# Editing a minibinder against an NlpE C-terminal OB domain

The target was the NlpE C-terminal OB domain-containing protein from a Rhodobacterales bacterium.

Target sequence: MIKKLLVVSGLLLSGCSSLDQNPTRMTGAYVFGHEVRSFHPCGSSKAYWAVLPEAEAKRLNNLSLKKAQRTGKPYQPVFVDLTGHLRPSENEQGFAADYDAVLMVATVHAAQNAIPAGCVVSTGN

Starting binder sequence: SSAERRKRLRAEIVEARKVVKNFDIDSEAAEKLHQIGEVIKDPEDIDLYTEEELDKIEEILKAA

This is the structural model for those sequences.
């Protein structure tokens, strides 16, 4: 049963895009500001440069900026639940090249100001 | 020279950017990076900014 579906679908698509690019659902902290558009998965020391559809970018950026306005501090993280895939960062110019990968976001399922206690984001030290 | 100054300033901005990338968002470097955003939009265009804009960036970076 499972073998039949994999054979038909996977082989035809494999030639197009390097294909370790299956979308994955993730939760973490999103940060927006000058030079920075980052996603930090819960329980990870990884930092990803986030690429989002324009409408989702506007929504998440507004949440981060409004939190920054309320707290008086820049780069305020907001919690997001998203689906996306990773691609290598070495092809990016400038800012994204410093990140562990580029996160290509397909869907933002939820966003909120508060980072849940269970979502531990480390500094990558 | 102006070219050397611009290269140095861009490198300092990149170092501040790495601090924020590492989620050190309450740092002096994060605050400086934010303030630089009030002067310029894209440090990759550093060769396009005026000496007056570079003076402002340098003043921000030197602040204690």
């Amino acid at each position: 049963m499972i073998k039949k579906l994999l054979v038909v679908s996977g082989l035809l698509l494999s030639g197009c895009s390097s294909l370790d690019q299956n979308p994955t659902r993730m939760t973490g902290a999103y940060v927006f500001g000058h030079e920075v558009r980052s996603f930090h998965p819960c329980g990870s020391s990884k930092a990803y440069w986030a690429v989002l559809p324009e409408a989702e970018a506007k929504r998440l950026n507004n949440l981060s900026l409004k939190k920054a306005q309320r707290t008086g501090k820049p780069y305020q993280p907001v919690f997001v639940d998203l689906t996306g895939h990773l691609r290598p960062s070495e092809n990016e110019q400038g800012f994204a090249a410093d990140y562990d990968a580029v996160l290509m976001v397909a869907t933002v399922h939820a966003a909120q100001n508060a980072i849940p206690a269970g979502c531990v984001v480390s500094t990558g030290n | 020279s102006s070219a050397e100054r611009r290269k140095r300033l861009r490198a300092e901005i990149v170092e501040a950017r790495k601090v924020v990338k590492n989620f050190d968002i309450d740092s002096e470097a994060a605050e400086k990076l934010h303030q630089i955003g009030e002067v310029i939009k894209d440090p990759e265009d550093i060769d396009l900014y005026t000496e007056e804009e570079l003076d402002k960036i340098e003043e921000i970076l030197k602040a204690a």

All structures and binding effects described here were predicted by computation, not measured in a laboratory.

## Mutant 1

The binder received K18->E, F23->K and E31->A. Loop residue F23 had packed against target A29, V31, H40, P77 and V121, while K18 and E31 had only grazed target D98 and P74, respectively.

Computed binding went down sharply, and no reliable pose emerged. Replacing an aromatic ring with a charge on a largely hydrophobic patch was the likeliest cause. The starting design remained the parent sequence, the best so far and the basis for further edits.

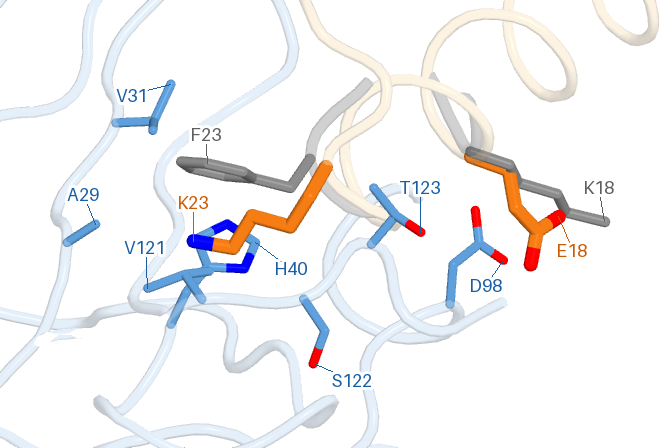
F23->K and K18->E overlaid on the parent's pose, with old side chains gray, new ones orange and target residues, including V31, H40 and D98, blue. These views use one predicted model apiece and draw its polar contacts as dashes; the text counts only contacts that most of the models share.

## Mutant 2

The edits were R17->M, I36->R and E44->N. In helix 1, R17 had formed salt bridges with target E35 and D98 and packed against E35 and F95. I36 had brushed target H34, and E44 had no stable contact.

This was a far poorer predicted binder, with no dependable pose. Methionine cannot form salt bridges, which probably mattered most.

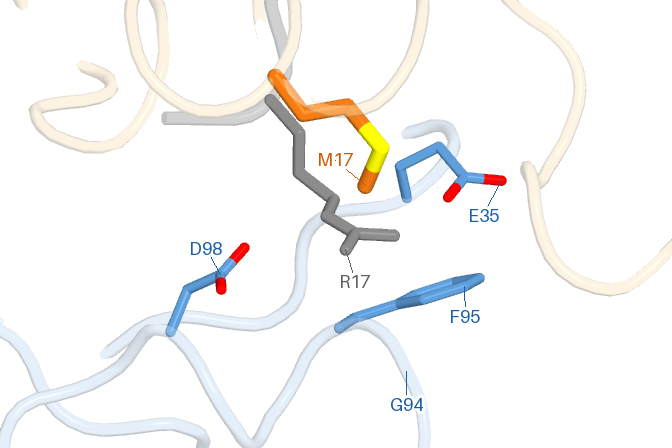
R17->M overlaid on the parent's pose near target E35, F95 and D98.

## Mutant 3

N22->M, E31->Q and K41->A changed three peripheral residues. N22 had lightly touched target S122, T123 and G124, E31 target P74, and K41 target H34 and E35.

Predicted binding was greatly reduced, and the binder could not be placed with confidence. Such faint original contacts did not explain the drop.

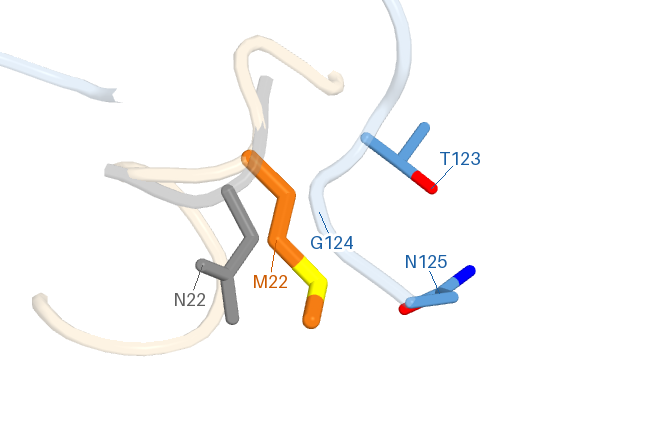
N22->M overlaid on the parent's pose beside target T123, G124 and N125.

## Mutant 4

R17->L was combined with I25->A and L33->F. R17 had paired with target E35 and D98, loop residue I25 had rested on target Y75 and P77, and L33 in helix 2 had met target H34, E35 and Y75.

The edits were predicted to destabilize the complex severely, leaving its geometry uncertain. Lost charge pairing, a smaller side chain against Y75 and crowding by phenylalanine could each have contributed.

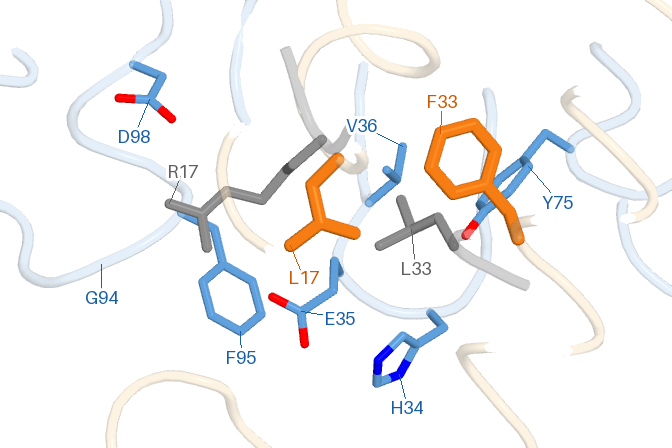
L33->F and R17->L overlaid on the parent's pose near target E35, Y75, F95 and D98.

## Mutant 5

This mutant carried V14->R, K21->V and G37->L. K21 in helix 1 had hydrogen-bonded to the backbone of target D98 and packed against D98 and Y99. V14 had skimmed target D98, and G37 target H34.

Computed binding fell steeply, with no trustworthy pose. Valine lacks lysine's reach and amino group, and leucine may not have fitted in glycine's place.

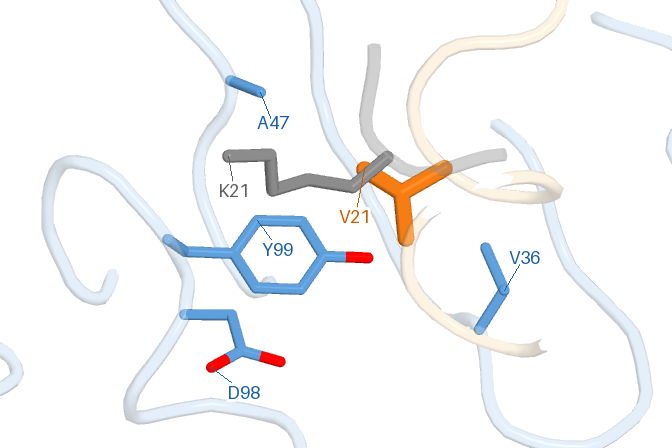
K21->V overlaid on the parent's pose near target D98 and Y99.

## Mutant 6

D24->N and I40->M altered two binder loops. D24 had no lasting target contact, and I40 had only grazed target H34.

Predicted binding was reduced, and the pose was uncertain. The contacts offered no explanation, although D24 may have helped shape the loop between F23 and I25.

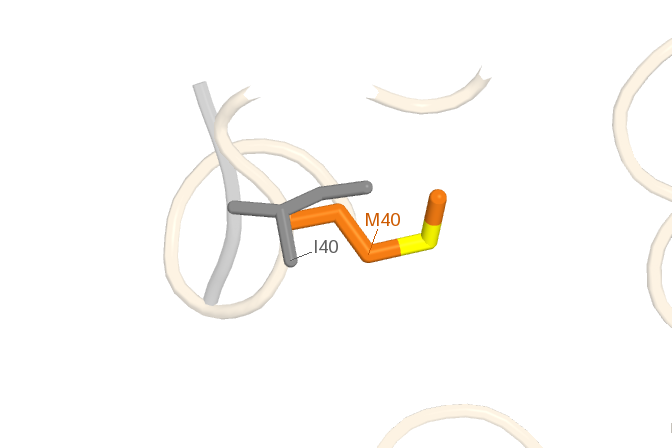
I40->M, with no target residue close enough to draw.

## Mutant 7

I40->M appeared again, now with V14->K in helix 1. I40 had been at the fringe of target H34, and V14 at the fringe of target D98.

This was a better predicted binder and became the parent sequence. K14 only brushed D98, and M40 had no stable contact. Binder H34 gained packing on target Y75 and binder E38 a hydrogen bond to target H34, while binder K21 and L33 lost packing on target D98 and H34, respectively. A positive charge near acidic D98 plausibly helped, but neither edit was tested alone.

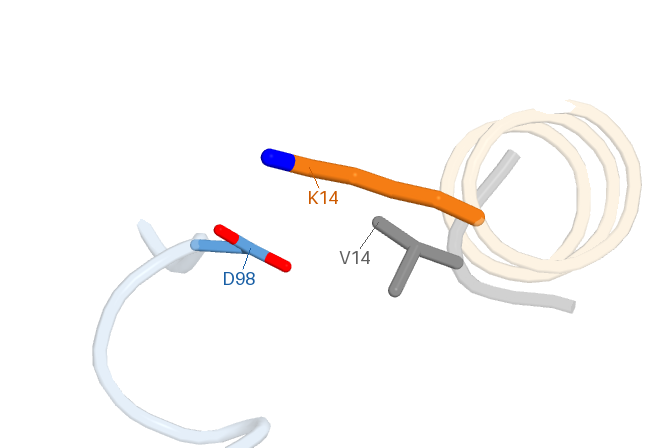
V14->K beside target D98.

## Mutant 8

The edits were N22->T, E31->F and P43->Y. N22 had skimmed target S122 to G124, E31 had skimmed target P74, and loop residue P43 had packed against target E35 and F95.

Computed binding went down. T22 packed against target G124 and N125, F31 met target K73 and P74, and binder R17 regained a salt bridge to target D98. However, Y43 made no stable contact, and binder K21 and F23 slipped off target Y99 and V31, respectively. Gains at the rim apparently did not repay these losses.

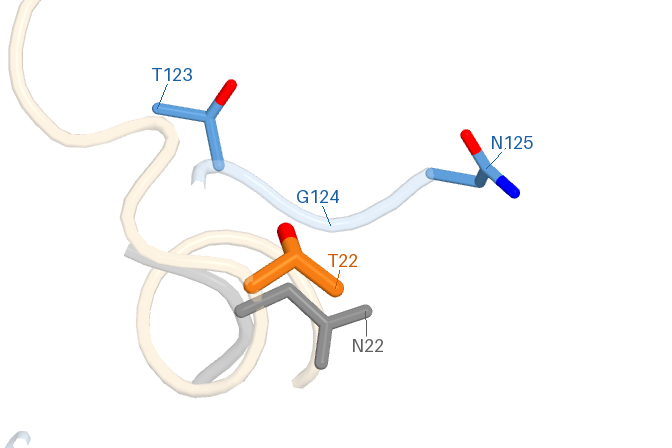
N22->T beside target T123, G124 and N125.

## Mutant 9

A16->L, D26->N and V39->I came next. Loop residue D26 had lightly touched target K73, while A16 and V39 had no persistent target contact.

Predicted binding improved, and all three edits entered the parent sequence. N26 grazed target K73 and Q76, and L16 and I39 stayed off the target. Binder R17 bridged to target D98, and binder L33 and E44 packed against target H34, though several other contacts faded, including binder P43 on target E35. The larger hydrophobic side chains may have steadied the binder's helices.

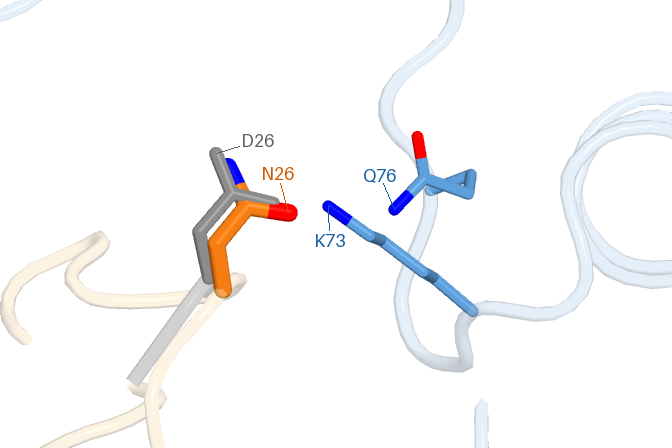
D26->N near target K73 and Q76.

## Mutant 10

F23->L was paired with M40->L. F23 had covered target A29, V31, H40, P77 and V121, whereas M40 had just reached target H34 and E35.

The pair was predicted to destabilize the complex. L23 kept only H40 and V121, L40 brushed E35, and binder A30 left target Y75. Leucine is hydrophobic but seemed too small to cover the patch spanned by the ring.

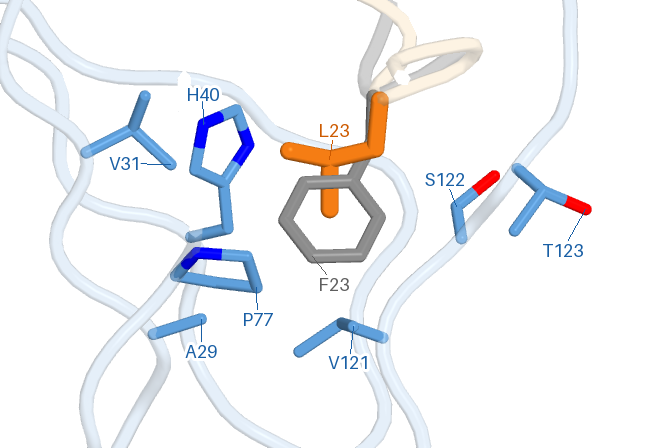
F23->L among target A29, V31, H40, P77 and V121.

## Mutant 11

E15->A in helix 1 and E53->T in helix 3 replaced two glutamates, neither in regular contact with the target.

Computed binding went up, making this the parent sequence. Neither new residue engaged the target. Binder N22 gained a backbone-to-backbone hydrogen bond with target G124, and binder E38 regained its hydrogen bond to target H34, which binder L33 and E44 no longer packed against. The effect was presumably indirect, perhaps through less negative charge on a binder that faced target E35 and D98.

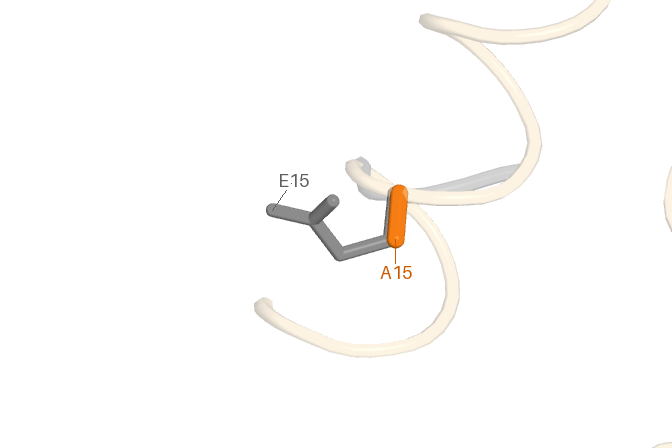
E15->A, with no target residue near enough to show.

## Mutant 12

The edits were L33->I and E44->S. L33 had packed against target Y75, and loop residue E44 had lain on target F95, close to the like charge of target E35.

The mutant was a much poorer predicted binder. I33 still met Y75, but S44 lost contact. Binder K14 and R17 both lost salt bridges to target D98, and binder N22 its hydrogen bond to target G124. Any relief of repulsion seemed outweighed by lost F95 packing or a shift caused by isoleucine's branching.

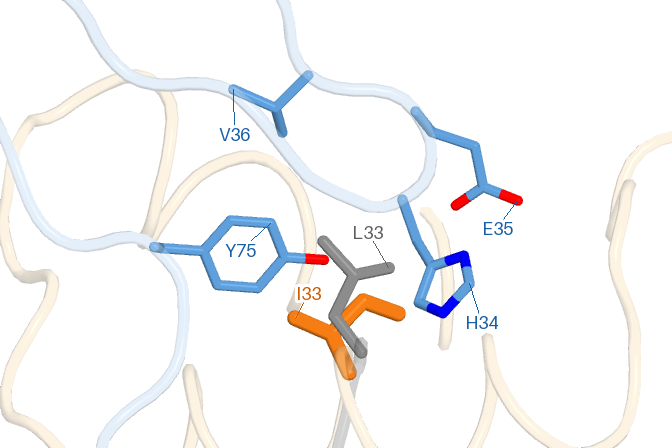
L33->I near target H34, E35, V36 and Y75.

## Mutant 13

R17->V came with N22->L and E31->L. R17 had bridged target E35 and D98 and packed against F95, N22 had bonded to the backbone of target G124, and E31 had grazed target P74.

Predicted binding was drastically reduced, and no credible pose was found. As with methionine and leucine at position 17, the missing positive charge was the main suspect.

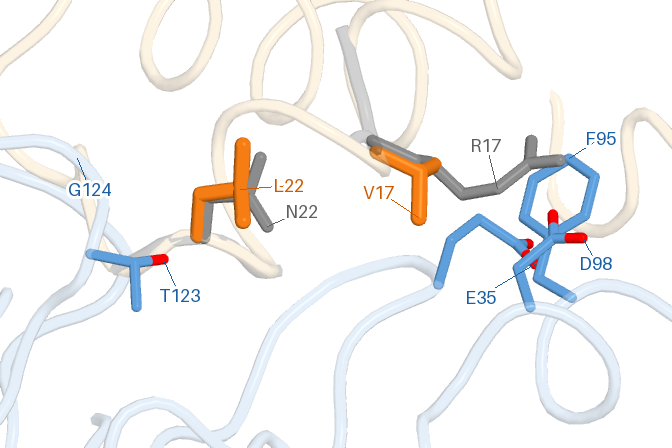
R17->V and N22->L overlaid on the parent's pose near target E35, F95, D98 and G124.

## Mutant 14

This mutant combined K21->V, F23->L and L33->Y. K21 had leaned on target Y99, F23 on the patch around target V31 and H40, and L33 on target Y75.

Computed binding went far down, without a reliable pose. The drop exceeded that of mutant 10, which also carried F23->L, suggesting an added cost from the short valine, the bulky tyrosine or both.

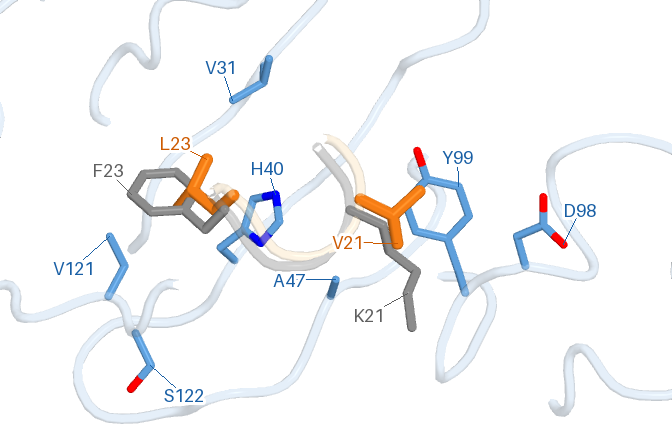
F23->L and K21->V overlaid on the parent's pose near target V31, H40, D98 and Y99.

## Mutant 15

The binder received V20->I, K21->E and E31->P. V20 in helix 1 had packed against target V36 and Y75, and K21 against target Y99. E31 had brushed target P74.

These edits were predicted to destabilize the complex. I20 and P31 kept the old contacts, and E21 packed against target D98 and Y99. Binder R17 lost its salt bridge to D98, and binder I25 left Y75. Glutamate probably repelled D98, and proline may have distorted helix 2.

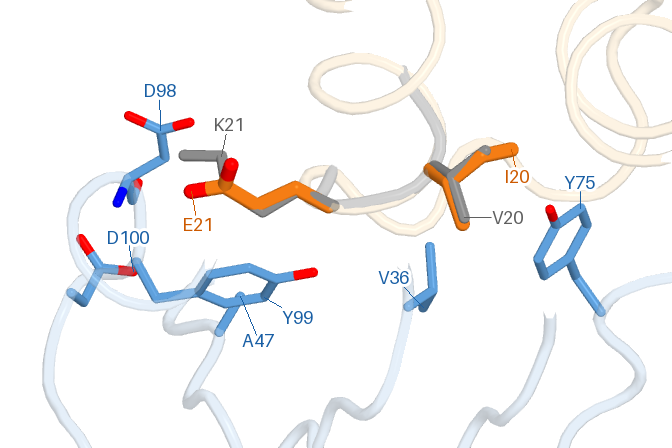
K21->E and V20->I near target V36, Y75, D98 and Y99.

## Mutant 16

N26->S and G37->K changed two edge positions. N26 had lightly touched target K73 and Q76, and G37 in helix 2 had skimmed target H34.

Predicted binding was strongly reduced, and the pose was unresolved. Together with G37->L in mutant 5, this hinted that position 37 had little room for a side chain.

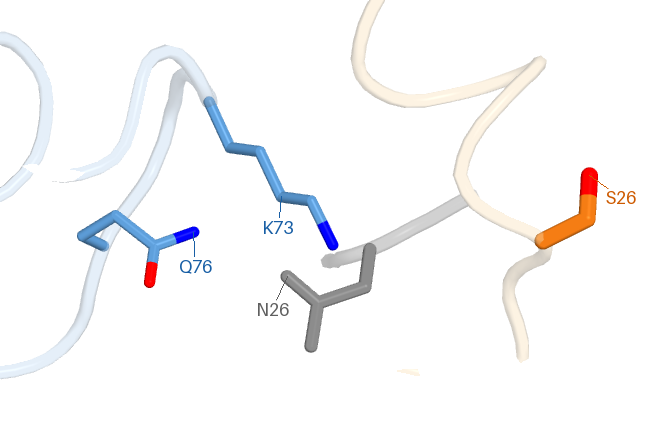
N26->S overlaid on the parent's pose near target K73 and Q76.

## Mutant 17

F23->N was joined by E38->T. F23 had packed against target A29, V31, H40, P77 and V121, and E38 in helix 2 had hydrogen-bonded to target H34.

This was a far poorer predicted binder that could not be placed reliably. Small, polar asparagine likely suited the hydrophobic patch badly, and threonine may have been too short to reach H34.

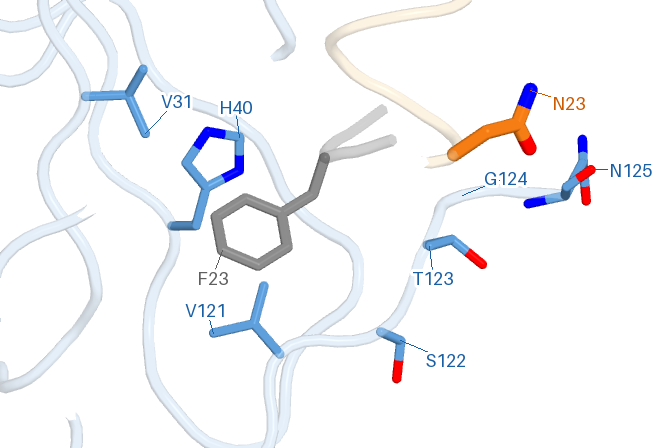
F23->N overlaid on the parent's pose near target V31, H40 and V121.

## What the target wants from a binder

The best design was mutant 11, carrying V14->K, E15->A, A16->L, D26->N, V39->I, I40->M and E53->T. It was a far better predicted binder than the start, with a confidently modelled interface.

Final binder sequence: SSAERRKRLRAEIKALRKVVKNFDINSEAAEKLHQIGEIMKDPEDIDLYTEETLDKIEEILKAA

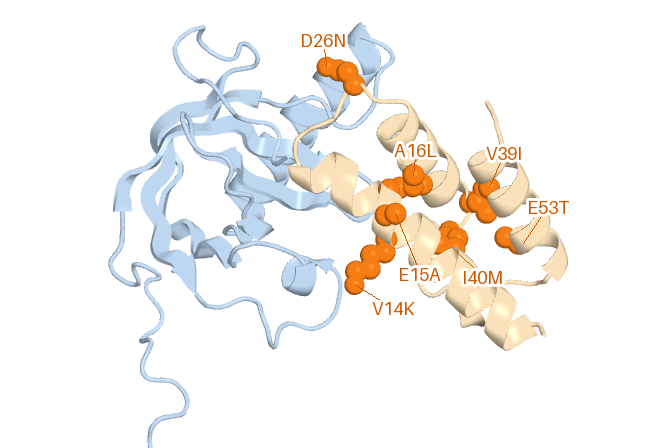
The final complex, with the target pale blue, the binder pale orange and side chains that differ from the start as orange spheres.

No edit was tested alone, so the lessons for individual positions were inferences. The predictions favored an aromatic ring at binder F23 for the patch around target V31, H40 and P77. They favored long, positive side chains on helix 1, with R17 bridging target E35 and D98, K14 pairing with D98, and K21 lying on target Y99. Compact hydrophobic residues at binder V20, I25, A30 and L33 surrounded target Y75. At the rim, binder N22 and E38 hydrogen-bonded to target G124 and H34, respectively, while binder H34 packed on target P74 and binder E44 on target F95.

The predictions disfavored smaller or polar residues at binder position 23, loss of positive charge at 17 or 21, aromatic or beta-branched residues at 33, and long side chains at 37. Every predicted gain left the central side chains intact and came from edits at the edge of the interface or outside it.